Mutations in an antibody Fv against the KDM5C ARID domain

The target was the ARID domain of mouse lysine-specific demethylase 5C: TRVKLNYLDQIAKFWEIQGSSLKIPNVERRILDLYSLSKIVVEEGGYETICKDRRWARVAQRLNYPPGKNIGSLLRSHYERIVYPYEMYQS

The starting Fv, numbered sequentially along each chain: VH: EVQLVQSGAEVKKPGESLKISCKGSGYDFTKFYIGWVRQMPGKGLEWMGIILPALSNTRYSPSFQGQVTISADKSITTAYLQWSSLKASDTAMYYCARLKNPNKKDDSLLWGQGTLVTVSS VL: DIVMTQTPLSSPVTLGQPASISCRSSQSLVLLTGKNELSWLQQRPGQPPRLLIYEASNRASGVPDRFSGSGAGTDFTLKISRVEAEDVGVYYCMQDKRYPLTFGGGTKVEIK

The predicted pose of the binder on its target:
Amino acid sequence: TRVKLNYLDQIAKFWEIQGSSLKIPNVERRILDLYSLSKIVVEEGGYETICKDRRWARVAQRLNYPPGKNIGSLLRSHYERIVYPYEMYQS
Amino acid sequence: EVQLVQSGAEVKKPGESLKISCKGSGYDFTKFYIGWVRQMPGKGLEWMGIILPALSNTRYSPSFQGQVTISADKSITTAYLQWSSLKASDTAMYYCARLKNPNKKDDSLLWGQGTLVTVSS
Amino acid sequence: DIVMTQTPLSSPVTLGQPASISCRSSQSLVLLTGKNELSWLQQRPGQPPRLLIYEASNRASGVPDRFSGSGAGTDFTLKISRVEAEDVGVYYCMQDKRYPLTFGGGTKVEIK
Repeated sequence: TRVKLNYLDQIAKFWEIQGSSLKIPNVERRILDLYSLSKIVVEEGGYETICKDRRWARVAQRLNYPPGKNIGSLLRSHYERIVYPYEMYQS
Repeated sequence: EVQLVQSGAEVKKPGESLKISCKGSGYDFTKFYIGWVRQMPGKGLEWMGIILPALSNTRYSPSFQGQVTISADKSITTAYLQWSSLKASDTAMYYCARLKNPNKKDDSLLWGQGTLVTVSS
Repeated sequence: DIVMTQTPLSSPVTLGQPASISCRSSQSLVLLTGKNELSWLQQRPGQPPRLLIYEASNRASGVPDRFSGSGAGTDFTLKISRVEAEDVGVYYCMQDKRYPLTFGGGTKVEIK
């Protein structure tokens, strides 16, 4: 929890300085867990590997989303827009 | 050694243009925001704006929006503060500062030595 | 914009005596983690600013332990337990929770 809160503080500050406010999307009526999303993407080999291997559905599965609703595609979109720029700044 | 080195003092007349520089060295220039701070004679500190050099993404404080241009050149690890037409009220000390990066074990907001700009008719 | 208000404006102090500086913000500086995005800076005559305290209460590297920061939310204090001649200068609080970043108006510490 404390590690997750620190992650949220840092990513929110990154976007604030960029001139945007961080708006965390809801996916399947739950607030998207950006921290878990970030960790799972790293564990699966990173954004480019997941795209190349077409494994965004596995990312959705690991976040405990139901299969078969294009949730993987939606998570890719949210990761690209919100998490990926922050992660590139961090690396 | 991590440092920010600013260009030298300037004496200018109203209406002239000016570009002052802040060269960062000893660290990854693209990973840290650089901000500019004005200190008018005998006055306090004011943030003017910040830039993230990797993205050339600049944010200005409202009172400085449209008054100056902040830019960076990654290839020479240098940030700039620029006026198209100076006013006497621009007379001040100008500092660049490197902001903390919370994901680095860096314990300092780092300051340049300052550039004195004098604008008089 | 978050307005930072410092008091006093000037703090003349006898050598070896304490000094206390207040900073109030117009909005809470608290993060989700409970950390406060409040820093204290020292500017000695003729020098650029220097970081003293970050996150309200943490001393920066090389800062003597006679400097201490306290407070949370909107109300913060910098204390110098025993003022020395080298402590003469202007002290600023600064917030970096919200853009634009803002400073307090400064407090001049001087030896009387």

All structures and outcomes here were predicted computationally, and none was checked by experiment.

The light-chain K97→R variant showed slightly better predicted binding than the start. Both side chains only grazed target E16 from CDR-L3, so the contacts did not explain the gain. This design became the parent.

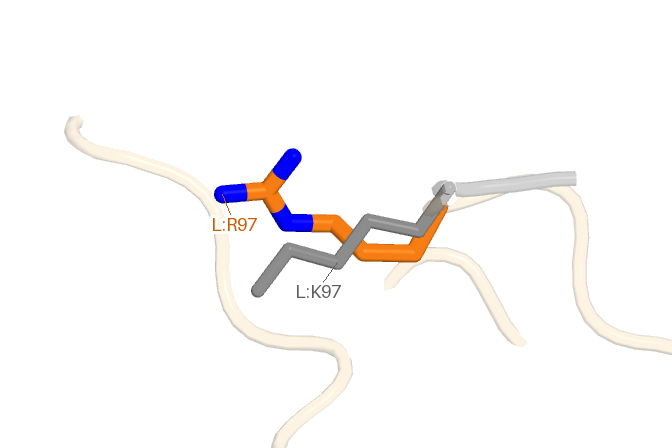
Light-chain K97→R, old side chain gray and new orange, with no target residue (blue in close-ups) near enough to draw. These views use one predicted model apiece and draw its polar contacts as dashes; a bond that most other predictions lack is treated as absent in the text.

Light-chain L31→K + L32→H was predicted to bind far more loosely than the parent. Both CDR-L1 leucines had rested against target D9, with L32 also covering target L5 and L8. The mutant could not be placed reliably; perhaps polar side chains suited this partly hydrophobic helix face poorly.

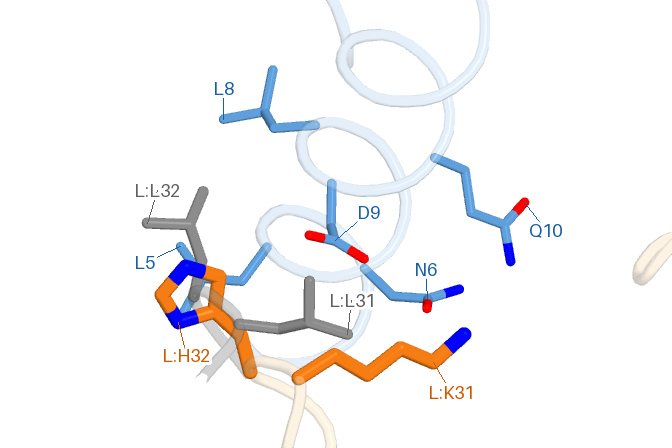
Light-chain L31→K + L32→H with target L5, N6, L8, D9 and Q10.

The heavy-chain K31→Y + P102→Y design showed essentially unchanged predicted binding and was set aside. Y31 kept the hydrogen bond to the target S91 backbone, and Y102 added one to target N6. Heavy-chain Y33 lost its bond to target Q18, possibly offsetting that gain.

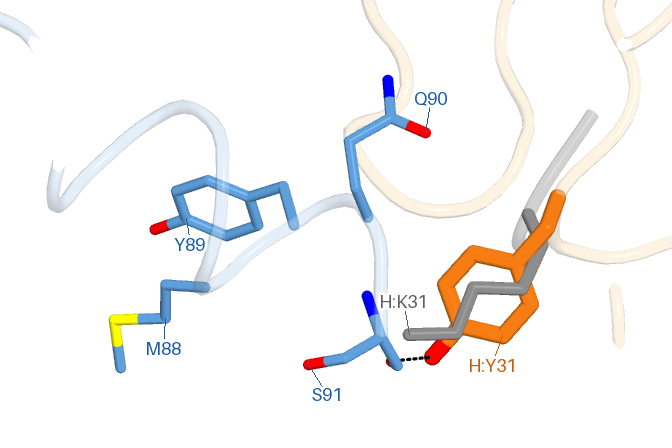
Heavy-chain K31→Y with target M88, Y89, Q90 and S91.

With heavy-chain N101→H + P102→I + K105→P, modelled binding held steady, and the parent stayed. In CDR-H3, I102 reached target F14, Y86 and Y89, whereas proline had lain against target Q10. H101 and P105 made little or no contact, and heavy-chain Y33 again lost its bond to target Q18.

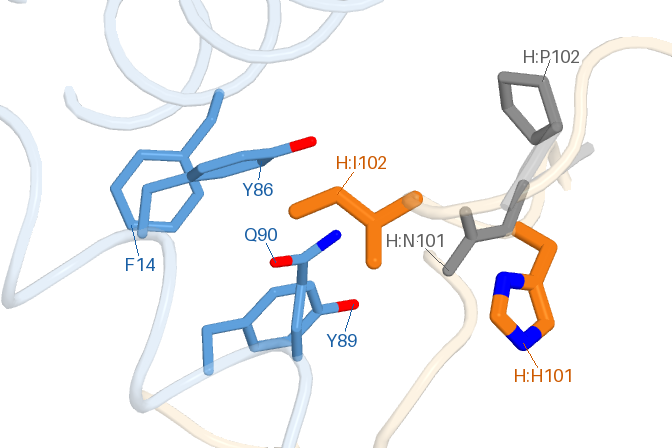
Heavy-chain N101→H + P102→I with target F14, Y86, Y89 and Q90.

After heavy-chain K31→Y + light-chain T33→Y, predicted binding deteriorated sharply, and no dependable complex emerged. Light-chain T33 had hydrogen-bonded target D9 through both side chain and backbone, a fit that a bulky ring might disrupt. Heavy-chain Y31 had been tolerated earlier, though neither mutation was tested alone.

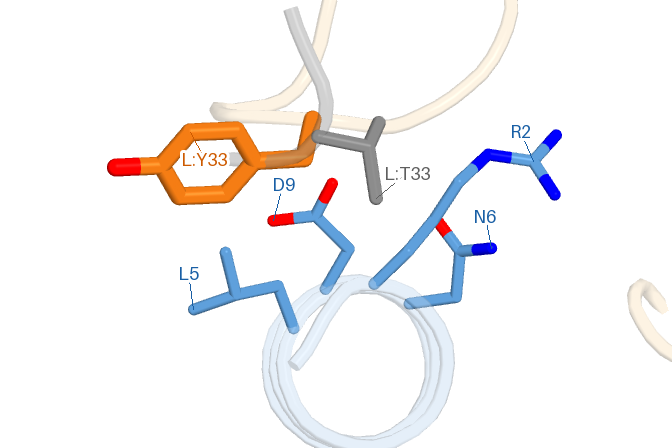
Light-chain T33→Y with target R2, L5, N6 and D9.

I judged heavy-chain Y33→W + N103→P + light-chain L32→T a large loss for predicted binding. The original residues had contacted target I17 and Q18, Q90, and L5, L8 and D9, respectively. The new pose was too uncertain to show which change mattered.

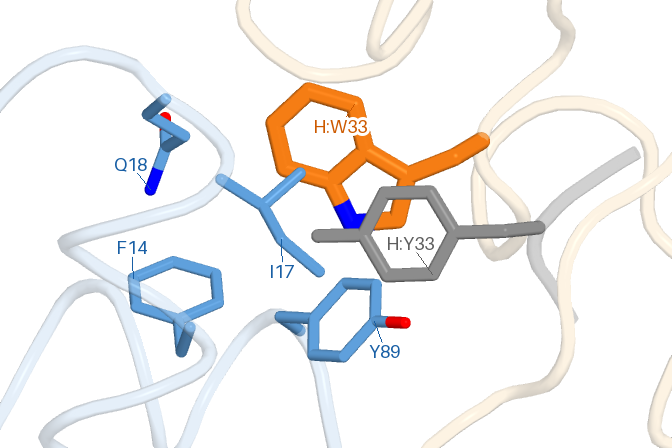
Heavy-chain Y33→W with target F14, I17, Q18 and Y89.

The heavy-chain N103→P + light-chain L31→F variant showed better predicted binding and became the parent. F31 extended the leucine's contact with target D9 to Q10 and K13, while P103 gave up a hydrogen bond to target Q90. Broader packing, a stiffer CDR-H3 or both may have helped.

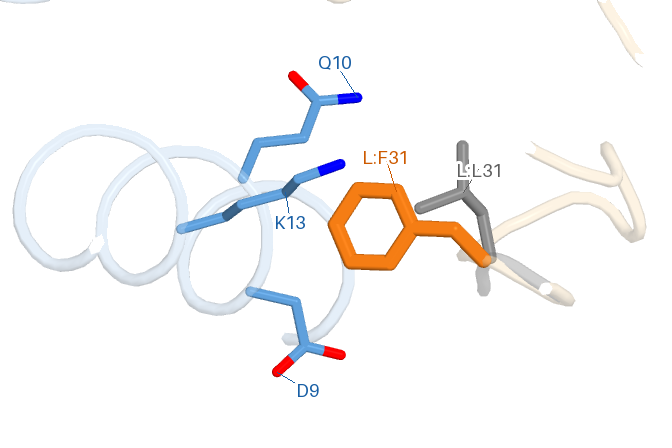
Light-chain L31→F with target D9, Q10 and K13.

Heavy-chain P103→G was computed to bind far more loosely than this parent. Proline had made no lasting target contact, and glycine only brushed target Q10 and Q90. Contacts rearranged elsewhere, including loss of heavy-chain L52 against target F14, which suggested that proline supported this parent's loop shape.

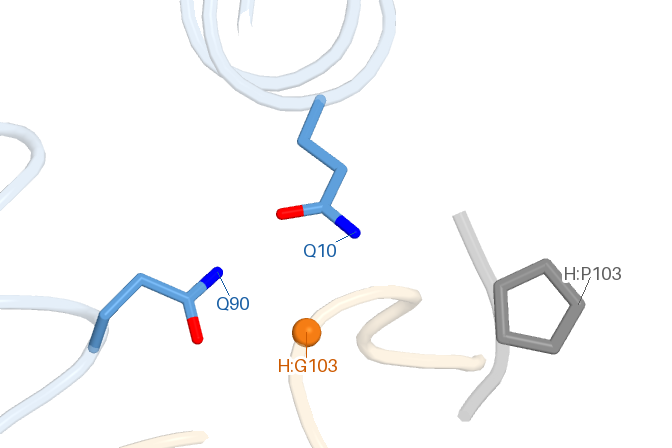
Heavy-chain P103→G with target Q10 and Q90.

The heavy-chain K104→Y design showed greatly reduced predicted binding. Lysine had hydrogen-bonded the backbone of target Q90 and S91, whereas tyrosine merely skimmed target K13 in a shifted pose. The long, flexible amine had probably helped tether the domain's C-terminal end.

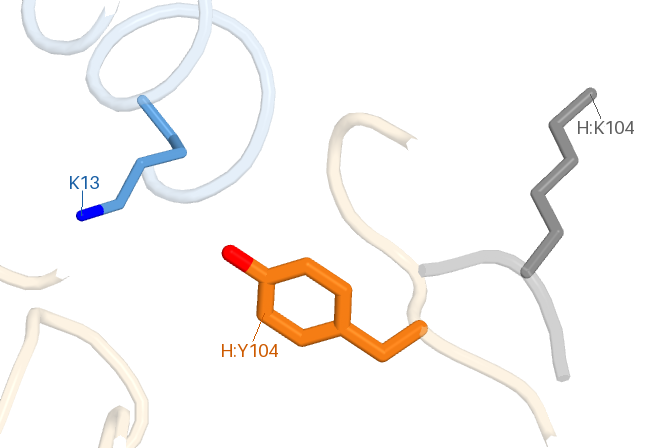
Heavy-chain K104→Y with target K13.

With heavy-chain A54→V + P102→I + light-chain F31→L, modelled binding weakened. I102 gained packing against target D9, Q10 and K13, but light-chain L31 retained only D9 of those three, and V54 hardly reached target M88 and Y89. Heavy-chain L52 also left target F14. No single mutation could be blamed.

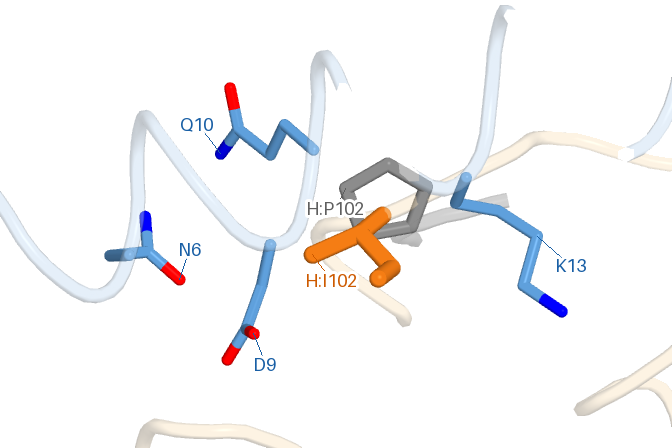
Heavy-chain P102→I with target N6, D9, Q10 and K13.

After heavy-chain Y33→F + N101→H + P103→G, predicted binding deteriorated greatly. The pose moved, F33 lacked the tyrosine's hydrogen bond to target Q18, and H101 lay against target Y89 without the asparagine's bond to target K13. Glycine alone had been costly in this parent and might have explained the drop.

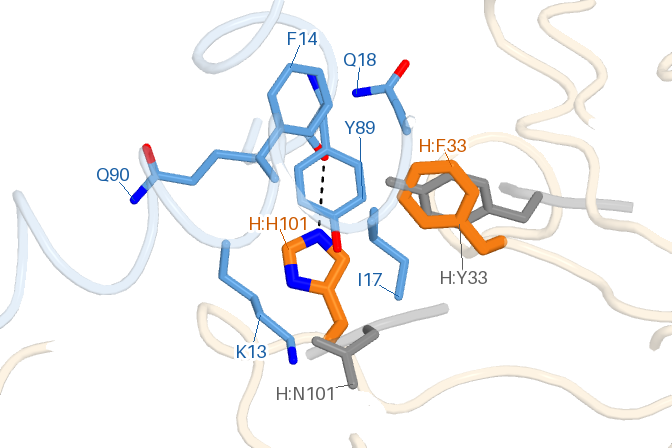
Heavy-chain Y33→F + N101→H with target K13, F14, I17, Q18, Y89 and Q90.

I counted heavy-chain P102→I + K105→P as a large predicted loss. Neither original residue had touched the target much, and the mutant had no trustworthy pose, so contacts offered no explanation. Both mutations had been tolerated alongside heavy-chain H101 and N103, suggesting that the surrounding loop mattered.

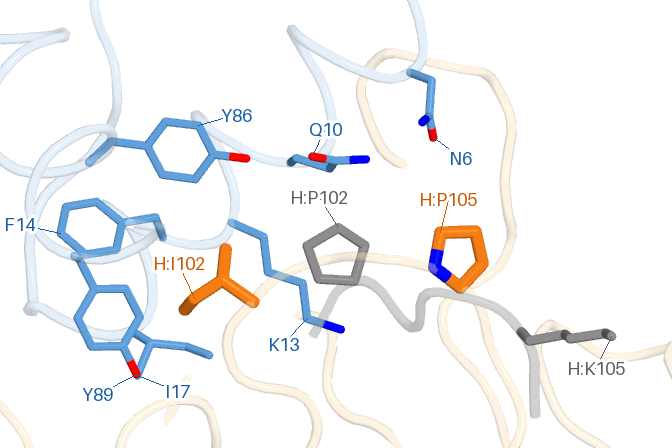
Heavy-chain P102→I + K105→P with target residues including Q10, K13, F14 and Y89.

The heavy-chain Y33→F + P102→I + light-chain E37→Q variant showed slightly better predicted binding and became the parent. In a shifted pose, F33 lost the hydroxyl's bond but nestled among target F14, I17, Q18 and Y89, a largely hydrophobic patch plausibly suited to a plain ring. I102 met target Q10 and K13, while Q37 replaced a salt bridge to target K13 with a hydrogen bond. The contributions could not be separated.

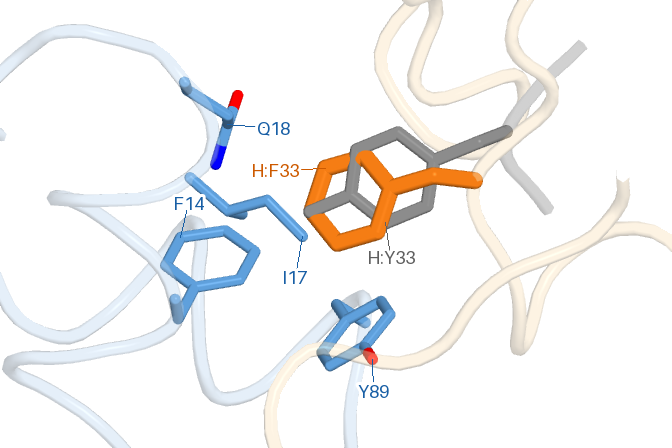
Heavy-chain Y33→F with target F14, I17, Q18 and Y89.

Light-chain L32→S + R97→N was predicted to bind far more loosely than the new parent. S32 traded packing against target D9 for a hydrogen bond, and N97 lost the salt bridge that arginine had by then formed with target E16. Either loss could have outweighed the new bond.

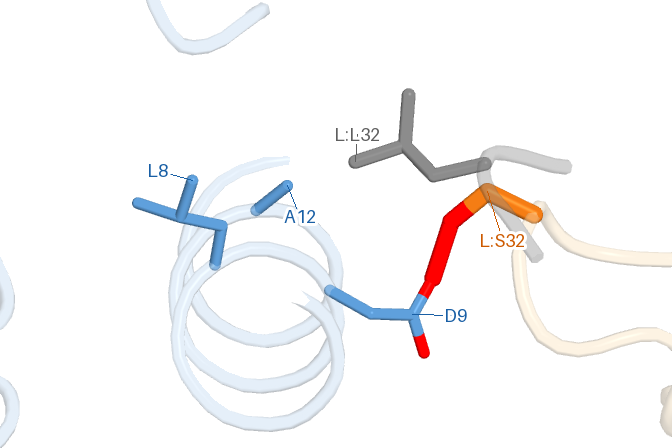
Light-chain L32→S with target L8, D9 and A12.

The heavy-chain N57→S + N101→H + D106→N + light-chain F31→L design showed improved predicted binding and became the parent. H101 kept the asparagine's packing against target K13, F14 and Y89 and extended it to Q10 and Y86. A ring that also hydrogen-bonds seemed well matched to this polar and aromatic site. S57 turned a marginal contact with target Q18 into a hydrogen bond, and N106 stayed off the target. Light-chain L31 covered target D9 and K13 instead of A12, K13 and E16. The gain belonged to the set as a whole.

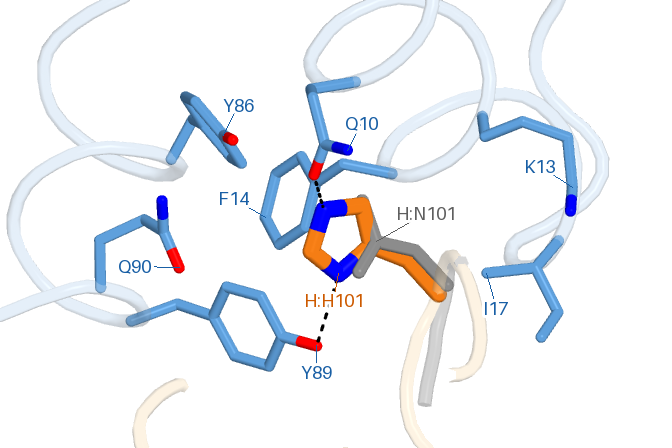
Heavy-chain N101→H with target residues including Q10, K13, F14, Y86 and Y89.

With heavy-chain T30→A + P103→G + K105→P + light-chain Y99→S, computed binding held steady, and the parent stayed. The heavy-chain positions made little contact before or after, and S99 preserved the backbone hydrogen bond to target E16, which needed no ring. G103 was tolerated here, perhaps because heavy-chain H101, I102 or P105 now steadied the loop.

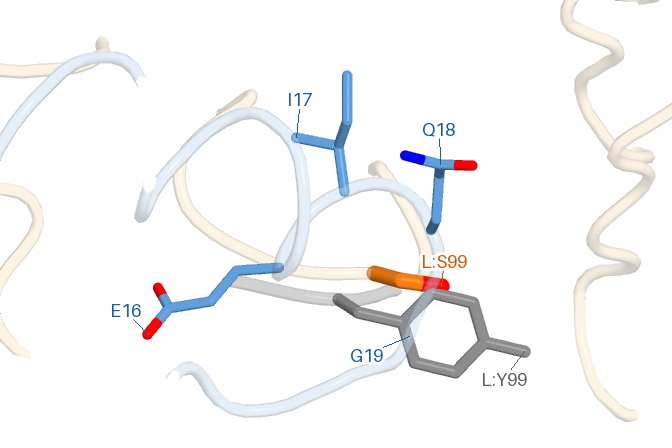
Light-chain Y99→S with target E16, I17, Q18 and G19.

After heavy-chain F33→Y + I102→P + light-chain L32→I + Q37→E, predicted binding deteriorated sharply. Y33 regained its bond to target Q18 and E37 its salt bridge to target K13. However, Y33 left target F14, P102 left target D9 and K13, and I32 lost both packing and a backbone bond with target D9. The restored polar contacts apparently could not compensate.

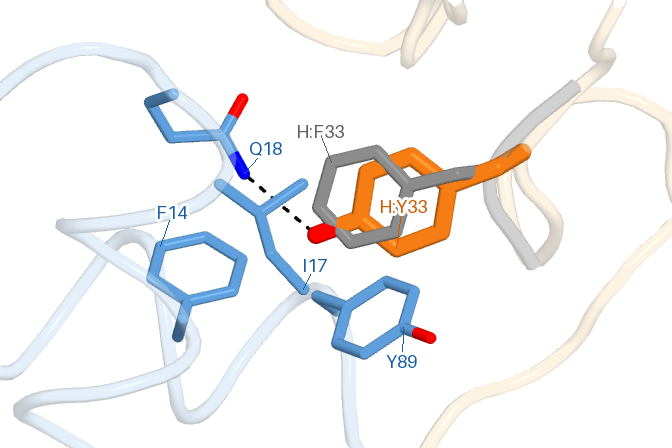
Heavy-chain F33→Y with target F14, I17, Q18 and Y89.

The best design carried heavy-chain Y33→F + N57→S + N101→H + P102→I + N103→P + D106→N and light-chain E37→Q + K97→R, and was predicted to bind far better than the start: VH: EVQLVQSGAEVKKPGESLKISCKGSGYDFTKFFIGWVRQMPGKGLEWMGIILPALSSTRYSPSFQGQVTISADKSITTAYLQWSSLKASDTAMYYCARLKHIPKKNDSLLWGQGTLVTVSS VL: DIVMTQTPLSSPVTLGQPASISCRSSQSLVLLTGKNQLSWLQQRPGQPPRLLIYEASNRASGVPDRFSGSGAGTDFTLKISRVEAEDVGVYYCMQDRRYPLTFGGGTKVEIK

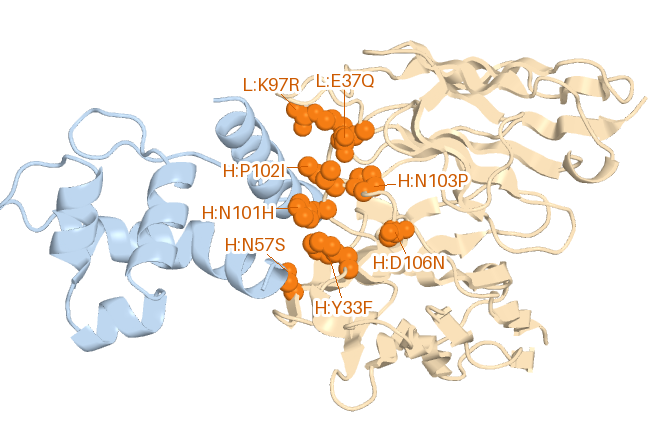
The final complex, target pale blue and binder pale orange, with side chains changed from the start as orange spheres.

Overall, the predictions favored close packing around target F14, I17 and Y89, supplied by a nonpolar ring at heavy-chain 33 and a hydrogen-bonding ring at heavy-chain 101. Alongside these, they favored a branched hydrophobe at heavy-chain 102 against target D9, Q10 and K13, and a small hydroxyl at heavy-chain 57 for target Q18. The favored light chain held the target's L5 to K13 stretch with leucines at 31 and 32, threonine at 33 bonding target D9, and glutamine at 37 and aspartate at 96 engaging target K13. Most substitutions were supported only in combination, and several also appeared in poorer designs.

The predictions disfavored every design that replaced light-chain L32 or T33, although neither was changed alone. They also disfavored tyrosine at heavy-chain 104 and trading packing for isolated polar bonds. Glycine at heavy-chain 103 and proline at heavy-chain 105 were risky, being tolerated only in some sequence contexts.